The target is a bacterial DUF2283 domain-containing protein.

Target sequence: MATVTKPSTKTQQIIARVLDIGRQIAQLGNEDIWLSYDREADVLYVNFGNRQKATDTIALNEIGVLLRYQGKKLVGITVLEVSKRVKGEQG

Starting binder sequence: SSRIDEIAEELLEEMEKVNPKMLRKTEGMLEQQLMKVKNLAEAGLNPRTAYHNAKRVYQLIAPDMGSKRLERVVDAKFEEVLALIQ

Backbone model:
């Protein structure tokens, strides 16, 4: 059996996180998903399909989320203060 | 500073003129964003991340409201806020 070259510990930790993210993303729906994280603002943009202009935008203020619709189709979710969130405490 | 409160009110007034329906759906979040910036600055804490968070929320919502003039107003007002918080 050939010896498998192991990536660095730091790279292994990144891989594990990416795999976990991938599993959760795959459960979000049927469309391609585009993610953008703005570290300066601590904002995560989630877009379903190609980025489209919203015709209606609704703030879910209690959970710090913006829902963006084109017609009745959810085309994006914007999440505020991403790094400050605790698992299971916000929606 | 009370100037940040005035800026927040001016922005809400402009948004009301452009798209009152969307404003009613987003107003609570919009108000909270600039209030966070003000509160941090008044407490002597670093408001930089809150400032950028607020700016991104307004800059996301303003184009959806459908006015290029509003976009320019938002941009100008956030430059003024930046100057106030150093």
């Amino acid at each position: 059996m050939a010896t498998v070259t192991k990536p660095s510990t730091k790279t292994q930790q990144i891989i594990a996180r990416v795999l976990d993210i991938g599993r959760q993303i795959a459960q979000l729906g049927n469309e391609d998903i585009w993610l953008s994280y703005d570290r300066e603002a601590d904002v995560l943009y989630v877009n379903f399909g190609n980025r489209q202009k919203a015709t209606d935008t609704i703030a879910l203020n209690e959970i710090g989320v913006l829902l963006r619709y084109q017609g009745k189709k959810l085309v994006g979710i914007t999440v505020l203060e991403v790094s400050k969130r605790v698992k299971g405490e916000q929606g | 500073s009370s100037r940040i409160d005035e800026i927040a009110e001016e922005l809400l007034e402009e948004m009301e003129k452009v798209n009152p329906k969307m404003l009613r759906k987003t107003e609570g979040m919009l108000e909270q964003q600039l209030m966070k910036v003000k509160n941090l600055a008044e407490a002597g804490l670093n408001p930089r991340t809150a400032y950028h968070n607020a700016k991104r929320v307004y800059q996301l919502i303003a184009p959806d409201m459908g006015s290029k003039r509003l976009e320019r107003v938002v941009d100008a007002k956030f430059e003024e806020v930046l100057a106030l918080i150093q």

All structures and binding changes described here are computational predictions, not experimental observations.

## Trial 1

Problem: Arg56, on the binder's third helix, forms salt bridges with the target's Asp38 and Glu40. What does R56Y do to the starting design, the first parent?

Solution: Computed binding goes down sharply, and the model cannot place the variant reliably. Tyrosine has no positive charge to offer this acidic patch, which probably explains the loss.

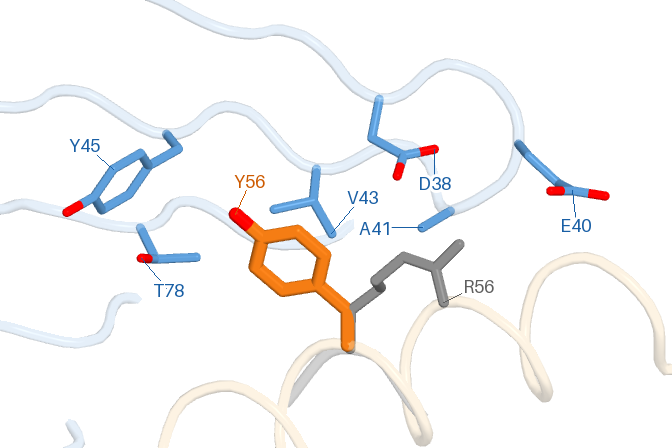
R56Y near target Asp38 and Glu40, with the old side chain gray, the new one orange and target residues blue. Dashes in these pictures mark polar contacts in a single prediction; only those that persist from model to model count as bonds in the text.

## Trial 2

Problem: Gly28, on the binder's second helix, grazes target Asn61. On the third helix, Arg56 pairs with the acidic patch and Ile61 rests on target Leu66. How does G28S+R56I+I61M fare?

Solution: It ranks far worse, with no dependable binding geometry. Losing Arg56 is a plausible cause, given trial 1, although the other swaps may contribute.

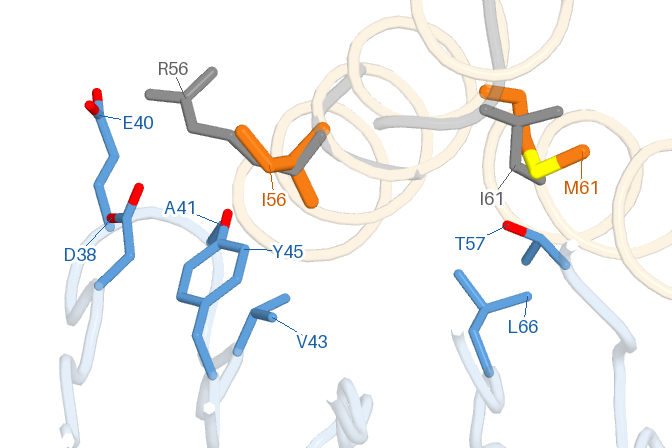
R56I+I61M with target Asp38, Glu40 and Leu66.

## Trial 3

Problem: Binder Gln32 hydrogen-bonds to target Asn61, and binder Leu60 lies against target Arg68 and Thr78. Binder Asp64 touches target Ala54, hydrogen-bonds to Thr57 and forms a salt bridge with Arg68. What follows from Q32M+L60V+D64N?

Solution: The modelled interface deteriorates badly, leaving the binder's position uncertain. Methionine gives up the polar amide, valine has less reach and asparagine lacks the charge, so any of these could be responsible.

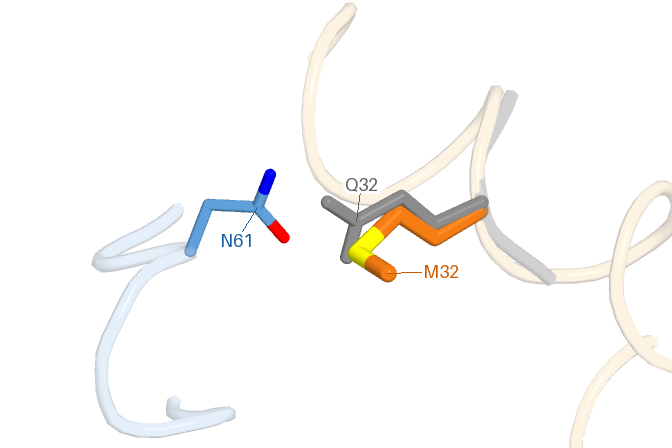
Q32M, overlaid on the parent's pose, with target Asn61.

## Trial 4

Problem: On the binder's second helix, Lys25 forms a salt bridge with target Asp56, touches Ile58 and shares a backbone hydrogen bond with Ala59. Binder Gly28 brushes target Asn61, while Met29 nestles among the target's Ala59, Asn61, Gly64, Val65, Leu66 and Leu80. What is the effect of K25E+G28Q+M29I?

Solution: The variant is a much poorer predicted binder and has no trustworthy placement. Glu25 may repel target Asp56, and branched isoleucine may fit poorly where flexible methionine sat, but the effects cannot be separated.

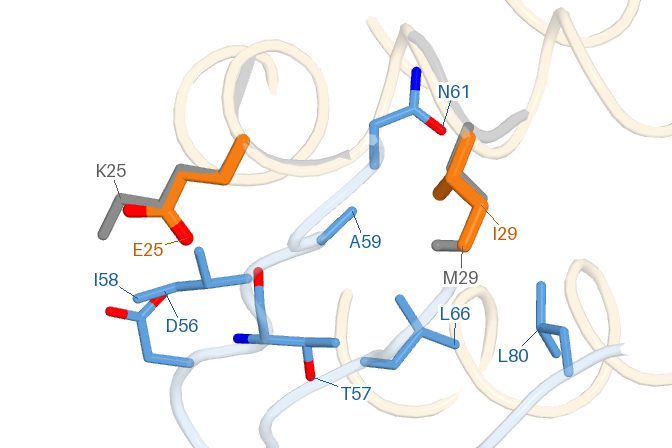
K25E+M29I, overlaid on the parent's pose, with target Asp56, Ala59, Leu66 and Leu80.

## Trial 5

Problem: Binder Glu27 has no lasting target contact, and Gly28 only skims target Asn61. His52, on the binder's third helix, lies against target Glu40 and Ala41 and hydrogen-bonds to Glu40. How does E27R+G28P+H52F rank?

Solution: It ranks better and becomes the parent. Phe52 keeps the packing without the hydrogen bond, Arg27 makes no steady contact, and Pro28 still just skims target Asn61. These contacts do not explain the gain, and no swap can be credited alone.

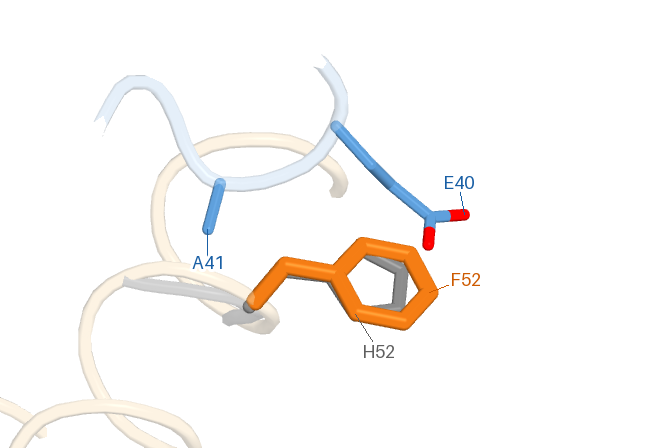
H52F beside target Glu40 and Ala41.

## Trial 6

Problem: Along the binder's third helix, Phe52 covers target Glu40 and Ala41, Asn53 lightly touches target Ala41, Val43, Leu80 and Glu81, and Val57 rests on target Leu80. What happens with F52W+N53A+V57Q?

Solution: These swaps are expected to reduce affinity greatly, and no convincing complex emerges. Polar glutamine may be a poor partner for target Leu80, though the larger ring at 52 and the shorter side chain at 53 could also matter.

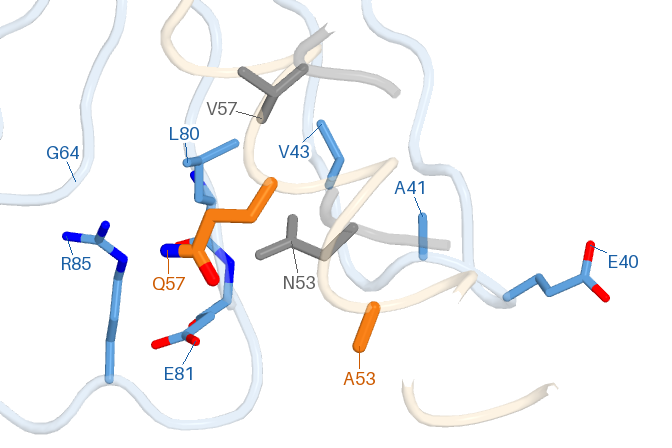
N53A+V57Q, overlaid on the parent's pose, with target Ala41, Val43, Leu80 and Glu81.

## Trial 7

Problem: Gln59, on the binder's third helix, makes no persistent contact with the target. Does Q59E change anything?

Solution: Computed binding goes down. Glu59 makes no steady contact either, but the interface shifts elsewhere. Binder Met22 leaves target Asp56 and Thr57, and binder Gln32 loses its hydrogen bond to target Asn61. Meanwhile, binder Met29 gains a backbone hydrogen bond to that asparagine, and binder Gln33 and Val57 reach target Leu80 and Leu66, respectively. Added negative charge may be unwelcome near this rather acidic surface, but no direct contact shows it.

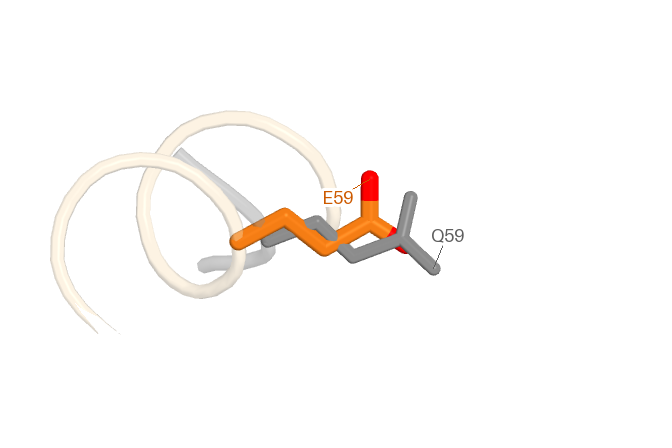
Q59E, with no target residue close enough to be drawn.

## Trial 8

Problem: Leu12 and Asp75, on the binder's first and fourth helices, have no steady target contacts. Pro63, on its third helix, just brushes target Lys53. What does L12F+P63W+D75E do?

Solution: The modelled interface improves greatly, and all three swaps are carried forward. Trp63 lies against the target loop of Arg51, Gln52 and Lys53, while Phe12 and Glu75 form no lasting contacts. A broad ring suits the long carbon stretches of those loop side chains, making Trp63 a plausible contributor, though it is never tested alone.

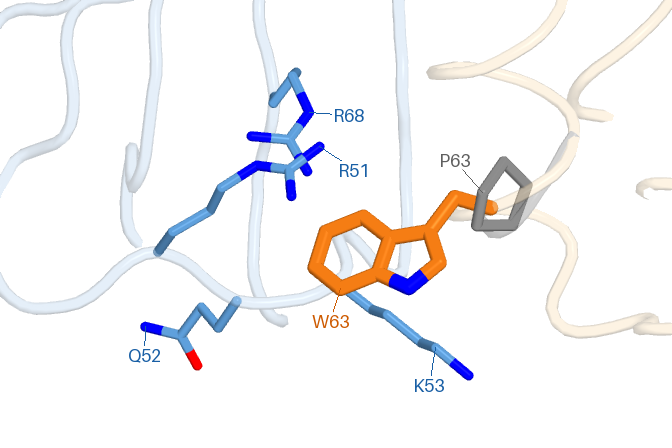
P63W with target Arg51, Gln52 and Lys53.

## Trial 9

Problem: Binder Lys25 engages target Asp56, Ile58 and Ala59, and binder Arg48 forms a salt bridge with target Glu40. Binder Asp64 bonds to the target's Ala54 backbone, Thr57 and Arg68. How does K25V+R48Q+D64G compare with the parent?

Solution: It is a far poorer predicted binder, without a credible docked arrangement. Each swap removes a charge used in a salt bridge, and glycine may also loosen the helix. Their separate costs are unknown.

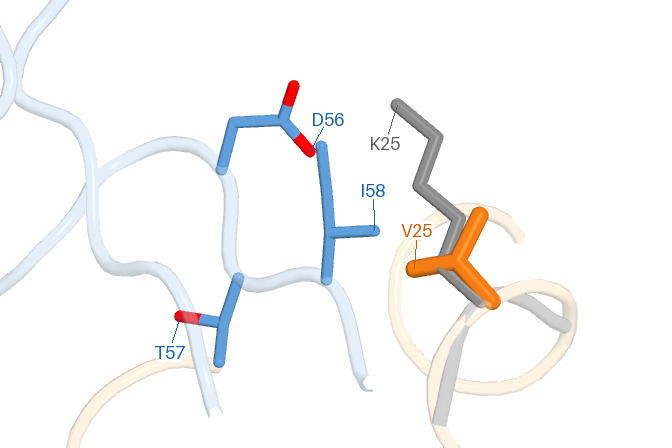
K25V, overlaid on the parent's pose, with target Asp56, Thr57 and Ile58.

## Trial 10

Problem: Binder Asn53 makes only glancing contact with the target's Ala41, Asp42, Val43, Leu80 and Glu81. What is the effect of N53R?

Solution: This swap is expected to enhance affinity and joins the parent. Arg53 packs against target Leu80 and Glu81 and forms a salt bridge with the latter. Arginine probably suits the site because its long stem can cover the leucine while its charged tip meets the acid.

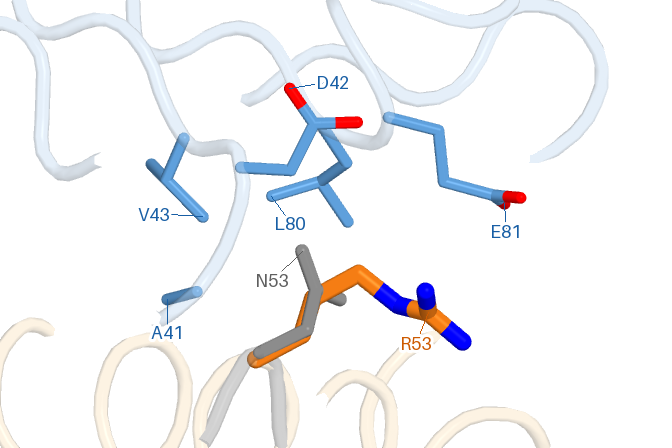
N53R with target Ala41, Leu80 and Glu81.

## Trial 11

Problem: Binder Asp64 hydrogen-bonds to the target's Ala54 backbone and Thr57, and pairs with its Arg68. How does D64Y fare?

Solution: Computed binding drops steeply, and the model finds no reliable fit. The site seems to need a compact, negatively charged hydrogen-bond acceptor, which tyrosine is not. That reading also fits the asparagine and glycine variants in trials 3 and 9.

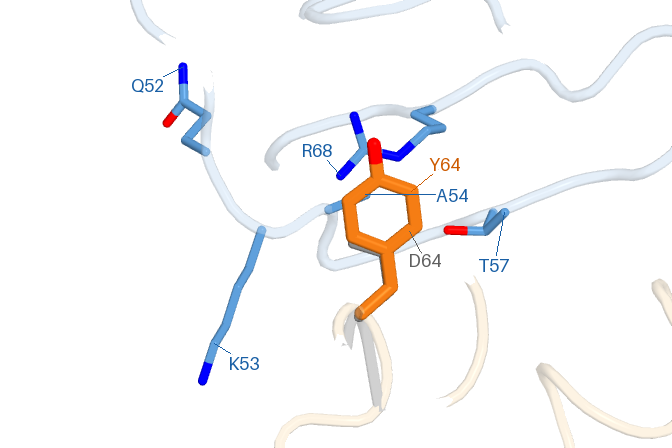
D64Y, overlaid on the parent's pose, with target Ala54, Thr57 and Arg68.

## Trial 12

Problem: Binder Phe52 sits on target Glu40 and Ala41, binder Arg53 engages target Leu80 and Glu81, and binder Ile61 now only grazes target Thr57 and Leu66. What follows from F52W+R53V+I61T?

Solution: The variant ranks far worse. Trp52 keeps the packing and hydrogen-bonds to target Glu40, Val53 touches target Ala41 and Leu80 but offers no salt bridge, and Thr61 has no steady contact. Elsewhere, binder Leu60 reaches target Tyr45, while binder Arg56 loses its salt bridge to Glu40. The lost charge pairs may outweigh the new contacts.

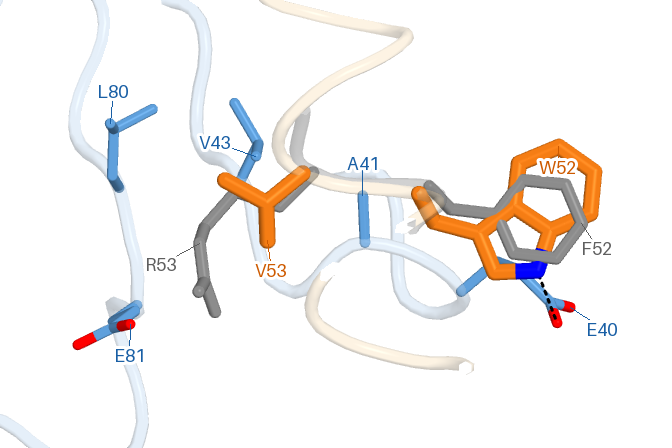
F52W+R53V with target Glu40, Ala41, Leu80 and Glu81.

## Trial 13

Problem: Binder Phe52 rests on target Glu40 and Ala41. What does F52H, a return to the starting residue, do?

Solution: Computed binding is about the same, and the parent keeps phenylalanine. His52 retains the packing and regains the hydrogen bond to target Glu40. Either ring appears adequate, which cautions against crediting Phe52 for the gain in trial 5.

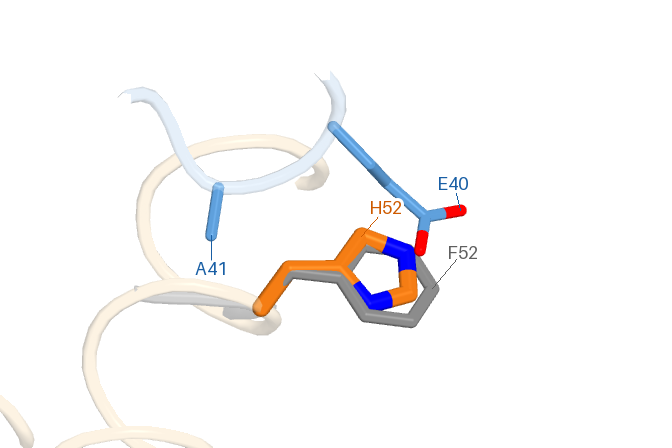
F52H beside target Glu40 and Ala41.

## Trial 14

Problem: Thr26, on the binder's second helix, touches target Thr57. Binder Phe52 lies on target Glu40 and Ala41, and binder Leu60 on target Arg68 and Thr78. How does T26F+F52Y+L60W rank?

Solution: Much worse than the parent, with its placement on the target unresolved. Every swap adds bulk at an existing contact, so crowding is a reasonable guess, though its source is unclear.

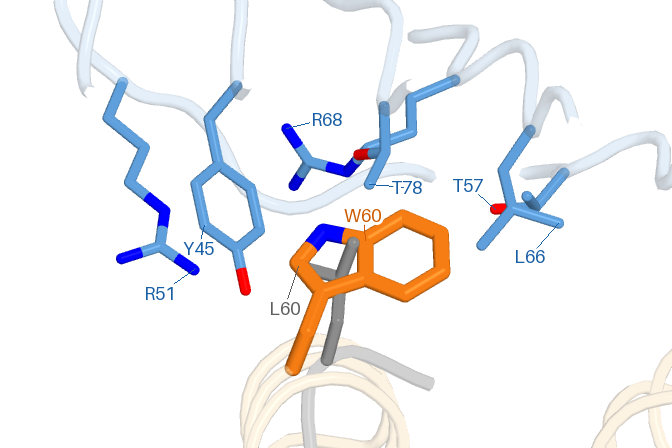
L60W with target Tyr45, Arg68 and Thr78.

## Trial 15

Problem: Arg48, on the binder's third helix, forms a salt bridge with target Glu40. What happens with R48A?

Solution: The swap is expected to leave affinity essentially unchanged and is not carried forward. Ala48 has no steady target contact. The bridge seems dispensable, perhaps because binder Arg56 also pairs with Glu40. This points toward K25V or D64G as the trouble in trial 9.

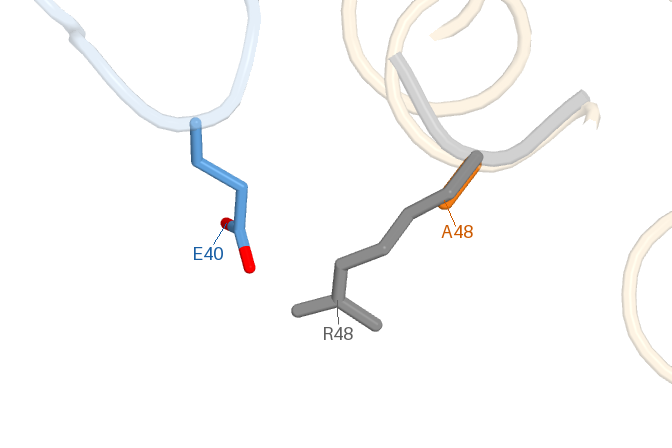
R48A near target Glu40.

## Trial 16

Problem: Binder Arg53 touches target Leu80 and pairs with Glu81, binder Arg56 pairs with target Asp38 and Glu40, and binder Ile61 brushes target Thr57 and Leu66. What does R53I+R56M+I61R do?

Solution: The modelled interface deteriorates severely, and no well-defined complex remains. Nonpolar residues at 53 and 56 cannot pair with the target's acids, and Arg61 may bring charge too near target Leu66. The result agrees with earlier losses of these arginines without isolating a cause.

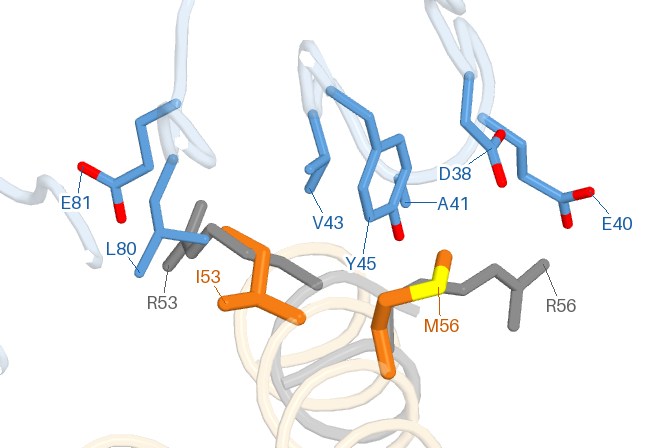
R53I+R56M with target Asp38, Glu40, Leu80 and Glu81.

## What the predictions favor

The best design is the parent from trial 10, carrying L12F+E27R+G28P+H52F+N53R+P63W+D75E. It ranks far better than the start, and its interface is modelled with confidence.

Final binder sequence: SSRIDEIAEELFEEMEKVNPKMLRKTRPMLEQQLMKVKNLAEAGLNPRTAYFRAKRVYQLIAWDMGSKRLERVVEAKFEEVLALIQ

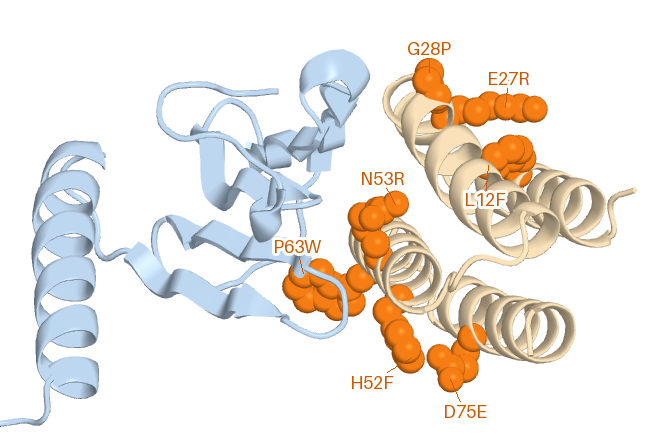
The whole final complex, with the target pale blue, the binder pale orange and side chains that differ from the start as orange spheres.

The predictions favor matched charges along the binder's third helix, and single swaps support three of them: Arg56 facing target Asp38 and Glu40, Arg53 reaching target Glu81, and Asp64 meeting target Arg68 and nearby hydrogen-bond donors. On the second helix, binder Lys25 and Lys36 pair with target Asp56 and Glu81, and binder Gln32 bonds to target Asn61, though their individual worth is untested.

The favored design also keeps nonpolar side chains between these charges: flexible Met29 by target Leu66 and Leu80, Val57 on target Leu80, and mid-sized Leu60 against target Arg68 and Thr78. Binder Met22 and Thr26 rest on target Thr57. A large aromatic at binder position 63, covering the target loop from Arg51 to Lys53, accompanies a large predicted gain. Position 52 accepts phenylalanine or histidine, and position 48 can do without its charge.

The modelled results argue against replacing binder Arg53, Arg56 or Asp64 with uncharged residues, and against glutamate at binder position 59. With less certainty, since those swaps come in groups, they also discourage removing Lys25, putting a polar residue at 57, or adding bulk at 26, 52 and 60.